# Fitting a minibinder to Fibrobacter Mu-like prophage I protein

A histidine stands at the entrance to a short β-strand on the Mu-like prophage I protein from Fibrobacter, and our 87-residue minibinder gathers side chains around it. Every structure here is a model, and every statement about binding rests on a prediction rather than a measurement.

The target, possibly one domain of the full protein: MIVTNKTRHAVVYGKTVLLPGSNVVDYFDASKYPLLADMKEAGTLEVVEKATEKDIVAAINSANTQKVVDKLADKAKSGSVKAAADARKKMLDDFDAELAKAGKAKE

The starting binder: GKLPIKINGVTVEKVKSISELPPATGDYEYIVFVNYDGESYQLRVPRKKRRIALRTLRKLIRKNKNDPELVDILKKALKLIKERFPQ

Backbone model:
Amino acid sequence: MIVTNKTRHAVVYGKTVLLPGSNVVDYFDASKYPLLADMKEAGTLEVVEKATEKDIVAAINSANTQKVVDKLADKAKSGSVKAAADARKKMLDDFDAELAKAGKAKE
Amino acid sequence: GKLPIKINGVTVEKVKSISELPPATGDYEYIVFVNYDGESYQLRVPRKKRRIALRTLRKLIRKNKNDPELVDILKKALKLIKERFPQ
């Protein structure tokens, strides 16, 4: 399933970590964790159990790691998904390169 | 141990509702630990001065050995921050 964390907080429950952005997880049970229920109701966690191609593209566009982009691209082998994944990976690479330059400039 | 903790920009607080989470800034890493039973915890760690923040977390783990729940949360936070920002 896909869980999109719309907060800037990493959310931890049990052994599961939801980083900001989209996450591919095996388990999400809001009834067990009252604060997860609150976040789902508030719309700050969005859960997609059976993702369509459109859902996968949206999740790719919200992924903040290369690993999550790769996991999402493996869910559907279509031109739309591949194009979204390639574009997102480049964006994440460019962002990492800019952070590296900013770190050097401040040394 | 006693909460809230506020040392070297690292904060640890109890949280009752996710709607109480402050607006996040780029200056910090934010983590919320959601418990199925009892209280949840919010942690904030500065992104700048990362070495000091990591050292502070390790010190807090040592100081709070008598509170296993807090130690568990601090250890999870330390691991997560090292993995997200591996410098």

That histidine is target H9. The binder's third strand runs past it, pairing backbone to backbone with target A10 and V12. On one flank lie target Y33 and a helical patch containing K32, L35, L36 and M39; on the other lie target V17 and L19. Each candidate is built on the best design so far, the reference, and compared with it. Residues belong to the binder unless marked as the target's.

## The paired strand and its flanks

We begin with I18W+F33W+V34I. Loop residue I18 rests on target L35 and M39. In the third strand, F33 lies against target V12, while V34 pairs with that residue's backbone and contacts target Y33, L35 and L36. Where these changes are made, predicted affinity slips, and the starting design remains the reference.

The binder shifts in the model, with W18 meeting target D38 and M39. W33 now makes the backbone bonds to target A10 and V12, I31 replaces Y30 as a partner of target A10, and I34 only grazes target V12. The strand seems to have slid by one residue, perhaps to accommodate the added bulk, though no single change can be blamed.

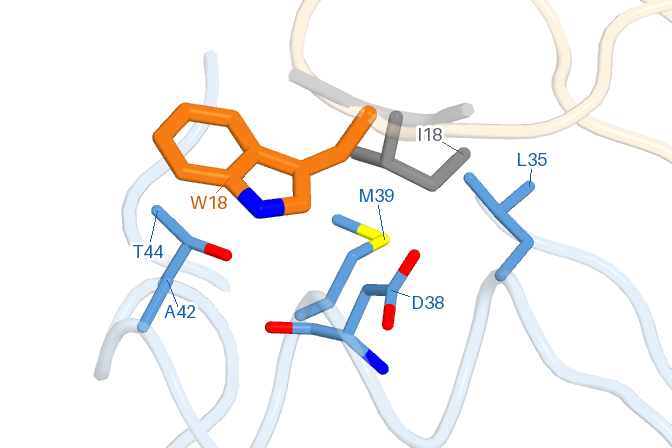
I18W is shown near target L35, D38 and M39, with the old side chain gray, the new one orange and target residues blue. These views use one predicted model apiece and draw its polar contacts as dashes; the description keeps to bonds found in a majority of the models.

L21N+F33I+L80F alters a loop leucine on target H9, the strand phenylalanine on target V12, and a second-helix leucine on target V17. The predicted effect on binding is strongly unfavorable. The binder cannot be placed reliably, so there are no new contacts to tell us which change does the damage.

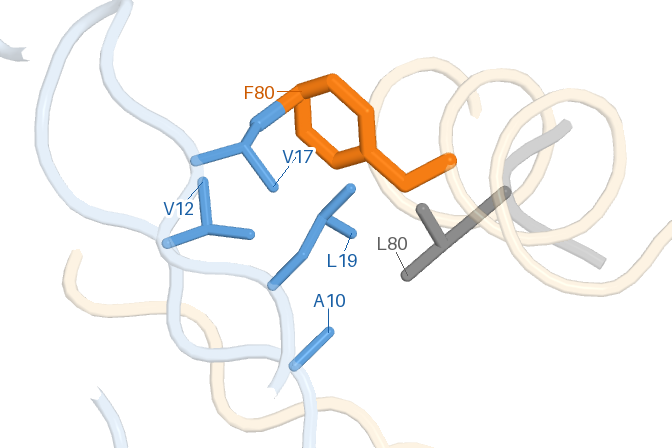
L80F is shown with target A10, V12, V17 and L19.

A24R+N35E+Y36D changes only loops. A24 touches target R8, N35 brushes target Y33 and P34, and Y36 leans on target K32 and Y33. Relative to the reference, computed affinity is maintained, and the changes are not kept. R24 adds a hydrogen bond involving the backbone at target R8, while D36 retains little of the tyrosine's contact. A gain at one end may offset a loss at the other.

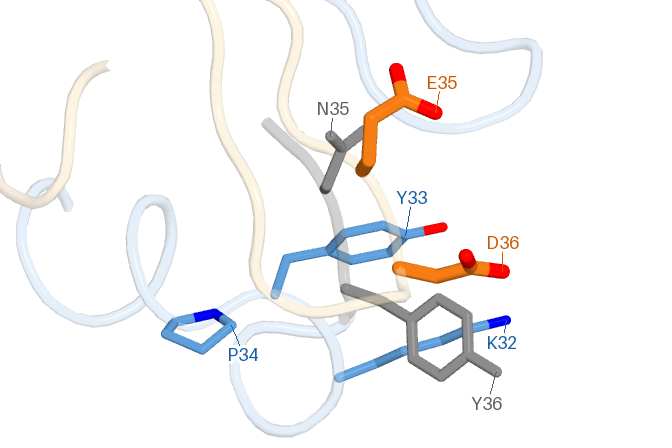
Y36D and N35E are shown beside target K32, Y33 and P34.

A53S adds a hydroxyl in the first helix, at a position with no consistent target contact. With this change, predicted affinity falls sharply, and no dependable bound arrangement emerges. The contacts do not explain this; possibly the polar serine disturbs the binder's own packing.

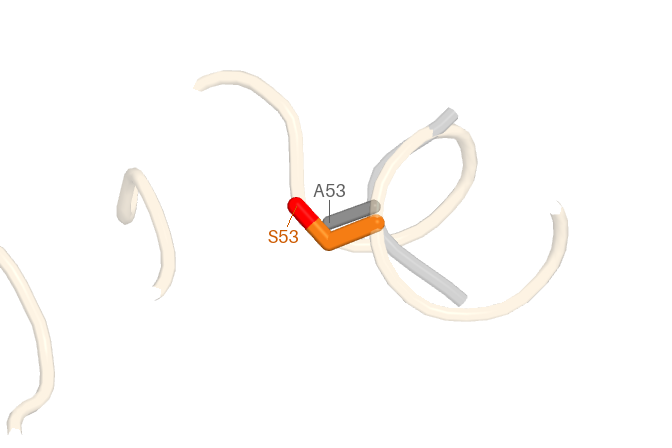
A53S is shown with the variant laid onto the earlier design's pose and no target residue near enough to draw.

Y30L+V34L returns to the strand, where Y30 lies on target H9 and pairs with target A10, and V34 faces target Y33, L35 and L36. The prediction for binding comes out neutral, so the reference stands. Both leucines keep the backbone pairing, and L34 also reaches target V11 and Y13. Meanwhile L21 and Q42 lose their hold on target H9, which may cancel any benefit of the extra packing.

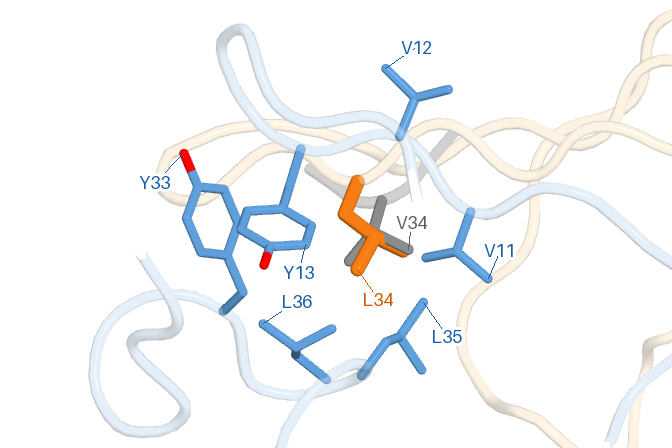
V34L is shown among target V11, V12, Y13, Y33, L35 and L36.

I18P+V34E replaces hydrophobic residues on the helical patch, I18 against target L35 and M39 and V34 against target Y33, L35 and L36. Compared with the reference, modelled affinity decreases. P18 loses target M39 and E34 loses target L36, although its backbone stays paired. A carboxylate is probably costly among these nonpolar side chains, but the proline may share the blame.

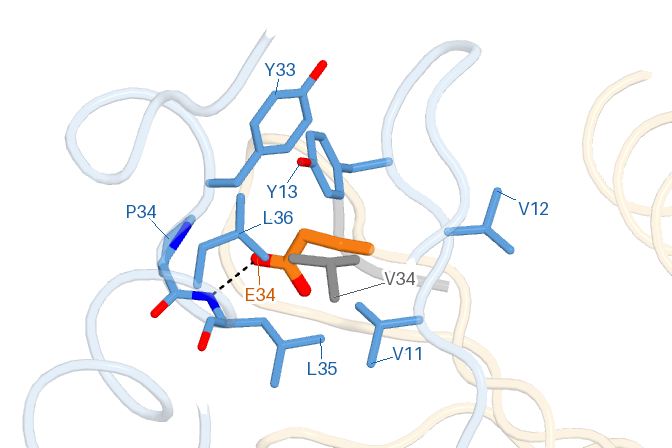
V34E is shown between target strand residues V11 to Y13 and target Y33 to L36.

## Around target H9 and K32

P22A removes a loop proline that only skims target H9. Where this change is made, predicted affinity climbs, and the candidate becomes the reference. A22 forms a backbone hydrogen bond with target H9, while neighboring L21 lets go of it. Proline has no amide hydrogen and restricts the backbone, so alanine plausibly frees the loop to make this bond.

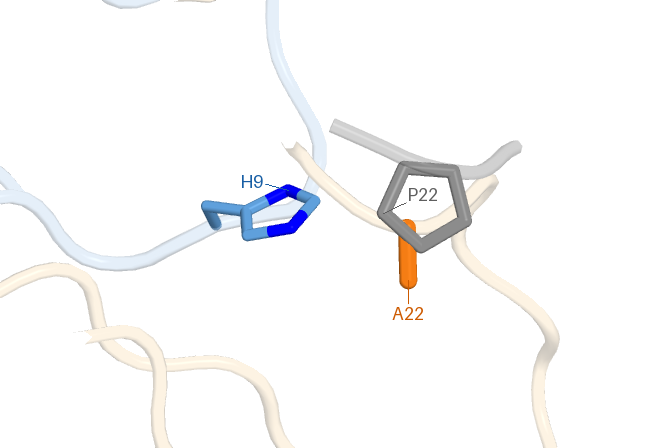
P22A is shown next to target H9.

V34A+Y36E shortens the valine facing target Y33, L35 and L36, and puts an acid in place of the tyrosine on target K32 and Y33. The computed effect on binding is favorable, and both changes are carried forward.

E36 preserves the tyrosine's contacts and adds a salt bridge to target K32. A34 stays paired but gives up target L36, and V32 now reaches target L35. Glutamate's extra length may let it do what the earlier aspartate does not, although its contribution cannot be separated from the alanine's.

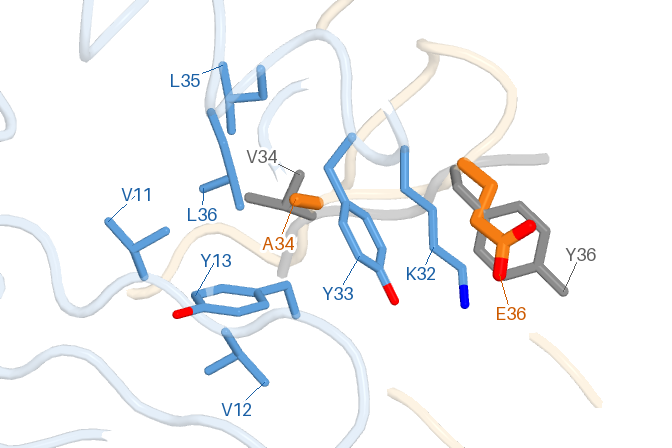
V34A and Y36E are shown with target V12, K32, Y33, L35 and L36.

K63E reverses a charge on the first helix, where the lysine has no lasting contact with the target. Predicted affinity holds at about the reference level, and the change is dropped. The glutamate finds no partner either, as one would expect away from the interface.

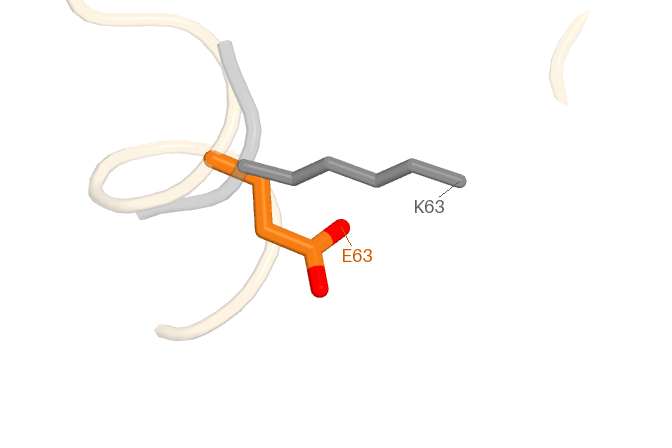
K63E is shown with no target residue close enough to draw.

A22L+A24L+Y30A reworks the histidine's surroundings: A22 hydrogen-bonds to target H9, A24 touches target R8, and Y30 rests on target H9. With these changes, modelled affinity slips. L24 contacts both target residues and gains a backbone hydrogen bond with target R8, and A30 keeps its pairing and some contact with target H9. L22, however, loses the hydrogen bond. That loss, or the smaller surface at position 30, may outweigh the gains.

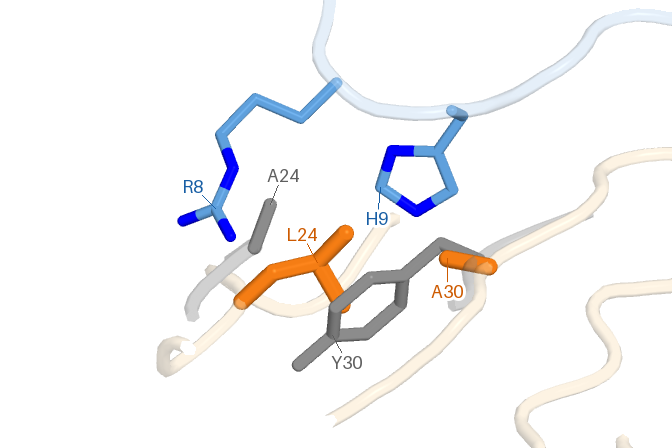
Y30A and A24L are shown against target R8 and H9.

## The second helix and the tail

K76H changes a second-helix lysine that lightly touches target G14. For predicted binding, the call is neutral, and the lysine stays. H76 merely brushes target V12 and V17, apparently trading one marginal contact for another.

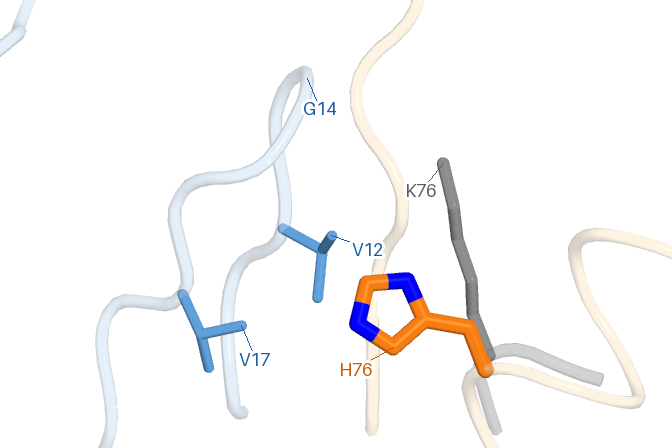
K76H is shown near target V12, G14 and V17.

G38Y+P86H replaces a loop glycine that grazes target P34 and a tail proline with no settled partner. Against the reference, computed affinity is maintained, and neither change is kept. Y38 makes no lasting contact, and H86 only skims target N64, T65 and D96. F85 takes over from R84 on target L19, so the interface seems to gain little overall.

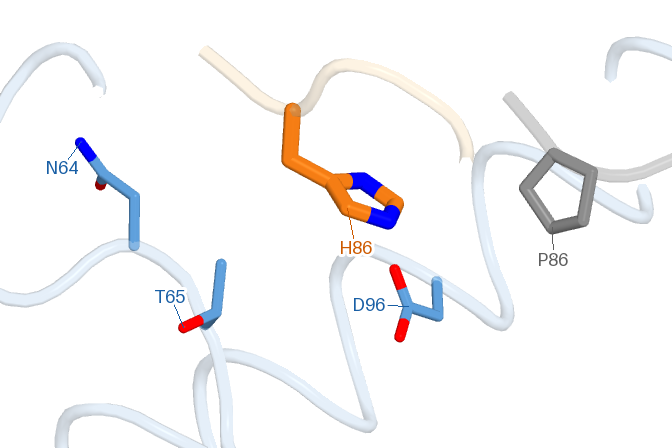
P86H is shown near target N64, T65 and D96, with the old binder laid onto the new pose.

## The rim at target H9, L35 and N64

Y30Q+S40D+R84G spans the site. Y30 lies on target H9, S40 in the fourth strand just reaches target L35, and R84 in the tail rests on target L19. Where these changes are made, predicted affinity climbs, giving a new reference.

Q30 keeps the histidine contact and the pairing, and D40 sits more closely against target L35. G84 makes no steady contact itself, but F85 gains target A10 and P86 gains target N64, so glycine may let the tail settle. The credit belongs to the set as a whole. Notably, A22 and Q42 lose their hydrogen bonds to target H9, which suggests these are dispensable in this setting.

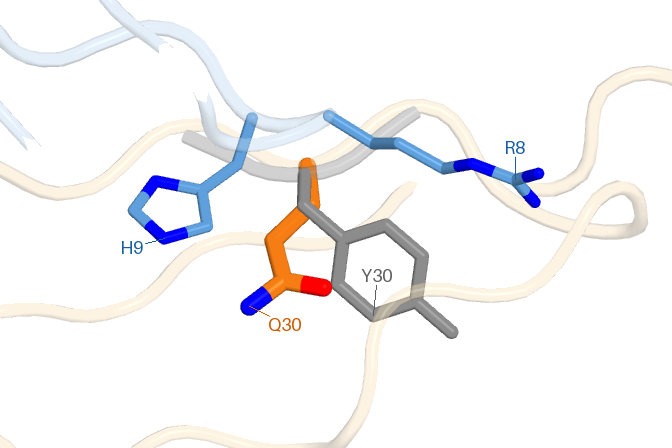
Y30Q is shown beside target R8 and H9.

A24I+Q30F puts larger hydrophobic groups where A24 meets target R8 and Q30 meets target H9. The predicted effect on binding is strongly unfavorable. Yet I24, F30 and L21 all touch target H9, and Q42 regains its hydrogen bond there, while P86 leaves target N64. The contacts do not explain so large a drop. Since tyrosine serves at position 30 in earlier references, an aromatic ring alone is an unlikely cause.

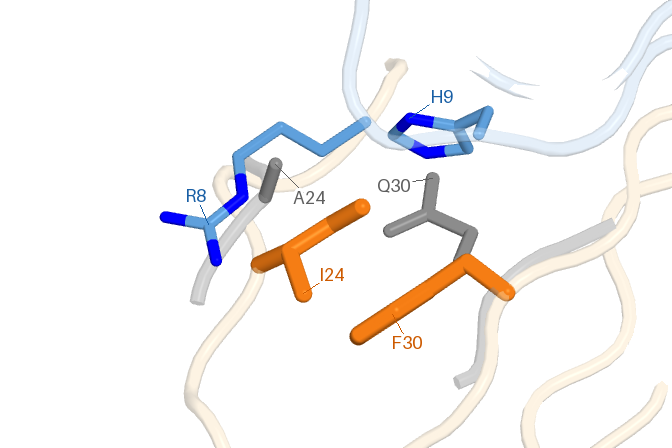
Q30F and A24I are shown with target R8 and H9.

Q87R changes the terminal residue, which is in glancing contact with target R8 and N64. Modelled affinity stays about level with the reference, so glutamine remains. R87 lies against target L99, but a contact from a presumably mobile chain end may be worth little.

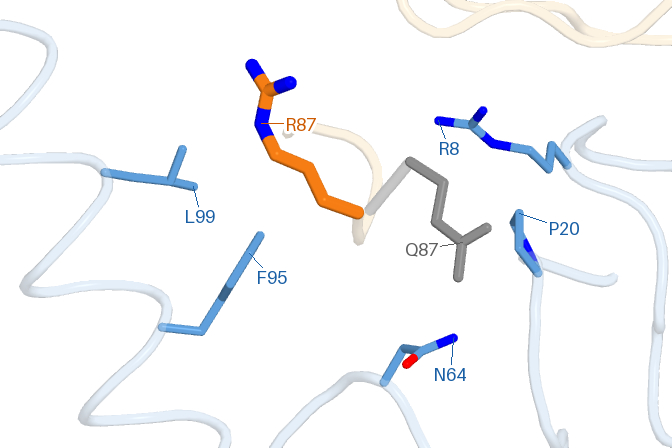
Q87R is shown among target R8, P20, N64, F95 and L99.

V32A+D40E+F85Y includes the center of the paired strand, where V32 bonds to the backbone of target A10 and V12 and contacts target H9 and L35. D40 also touches target L35, and F85 sits against target A10, L19 and P20. With these changes, predicted affinity falls steeply, and the model offers no trustworthy placement. Trimming the central valine could undermine the pairing, but the longer acid or the added hydroxyl could also be responsible.

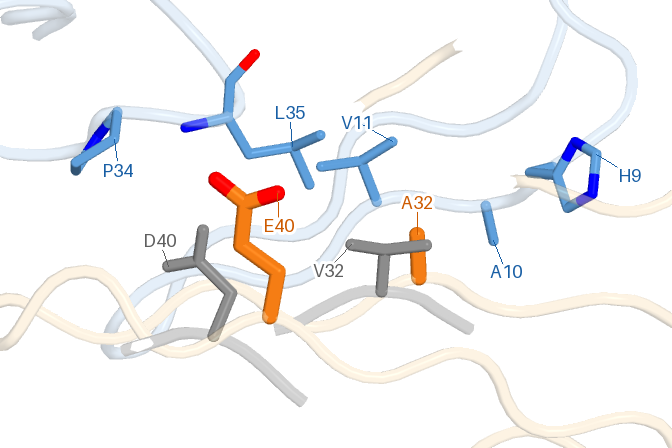
V32A and D40E are shown with target H9, A10, V11, P34 and L35.

G38T+D40N alters the glycine at the edge of target P34 and neutralizes the aspartate on target L35. The computed effect on binding is neutral, and the reference is unchanged. T38 finds no steady partner, while N40 still rests on target L35, suggesting that this contact does not need a negative charge.

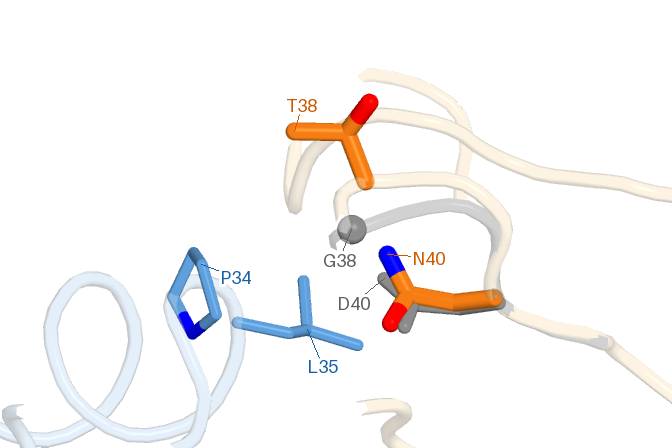
D40N and G38T are shown beside target P34 and L35.

## The interface as a whole

The best design carries P22A+Y30Q+V34A+Y36E+S40D+R84G. It is predicted to bind far better than the starting binder, and its interface is modelled with confidence.

Its sequence: GKLPIKINGVTVEKVKSISELAPATGDYEQIVFANEDGEDYQLRVPRKKRRIALRTLRKLIRKNKNDPELVDILKKALKLIKEGFPQ

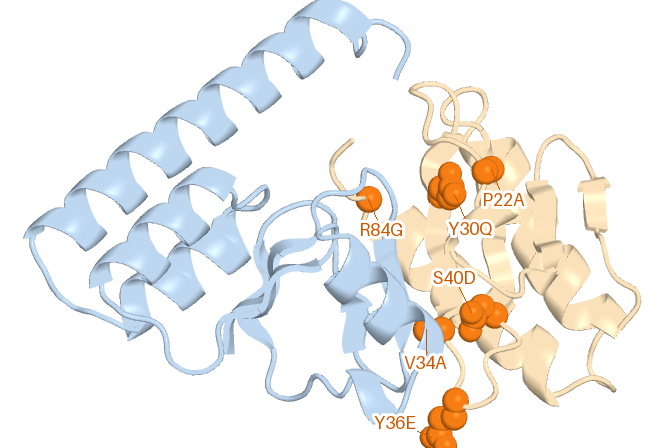
The whole final complex is shown with the target pale blue, the binder pale orange and the side chains that differ from the start as orange spheres.

The predictions favor a binder whose residues 30 to 34 pair in register with target A10 and V12, with hydrophobic I31, V32 and F33 at the center. Position 34 suits a nonpolar residue: alanine serves in the best design and leucine is tolerated. Toward the helical patch, the favored arrangement has hydrophobic I18 on target M39, a glutamate at 36 long enough to reach target K32, and aspartate or asparagine at 40 against target L35.

Near target R8 and H9, the models favor alanine over proline at 22, the only gain traced to a single change, alongside alanine at 24 and glutamine at 30. On the other flank, they favor L80 on target V17 and a glycine at 84, followed by F85 against target A10, L19 and P20.

The clearest thing to avoid is serine at 53, even though that position lies outside the interface. With less certainty, because the changes come in groups, the predictions also argue against replacing I18 or F33, shrinking V32, placing an acid at 34, and combining large hydrophobic residues around target H9.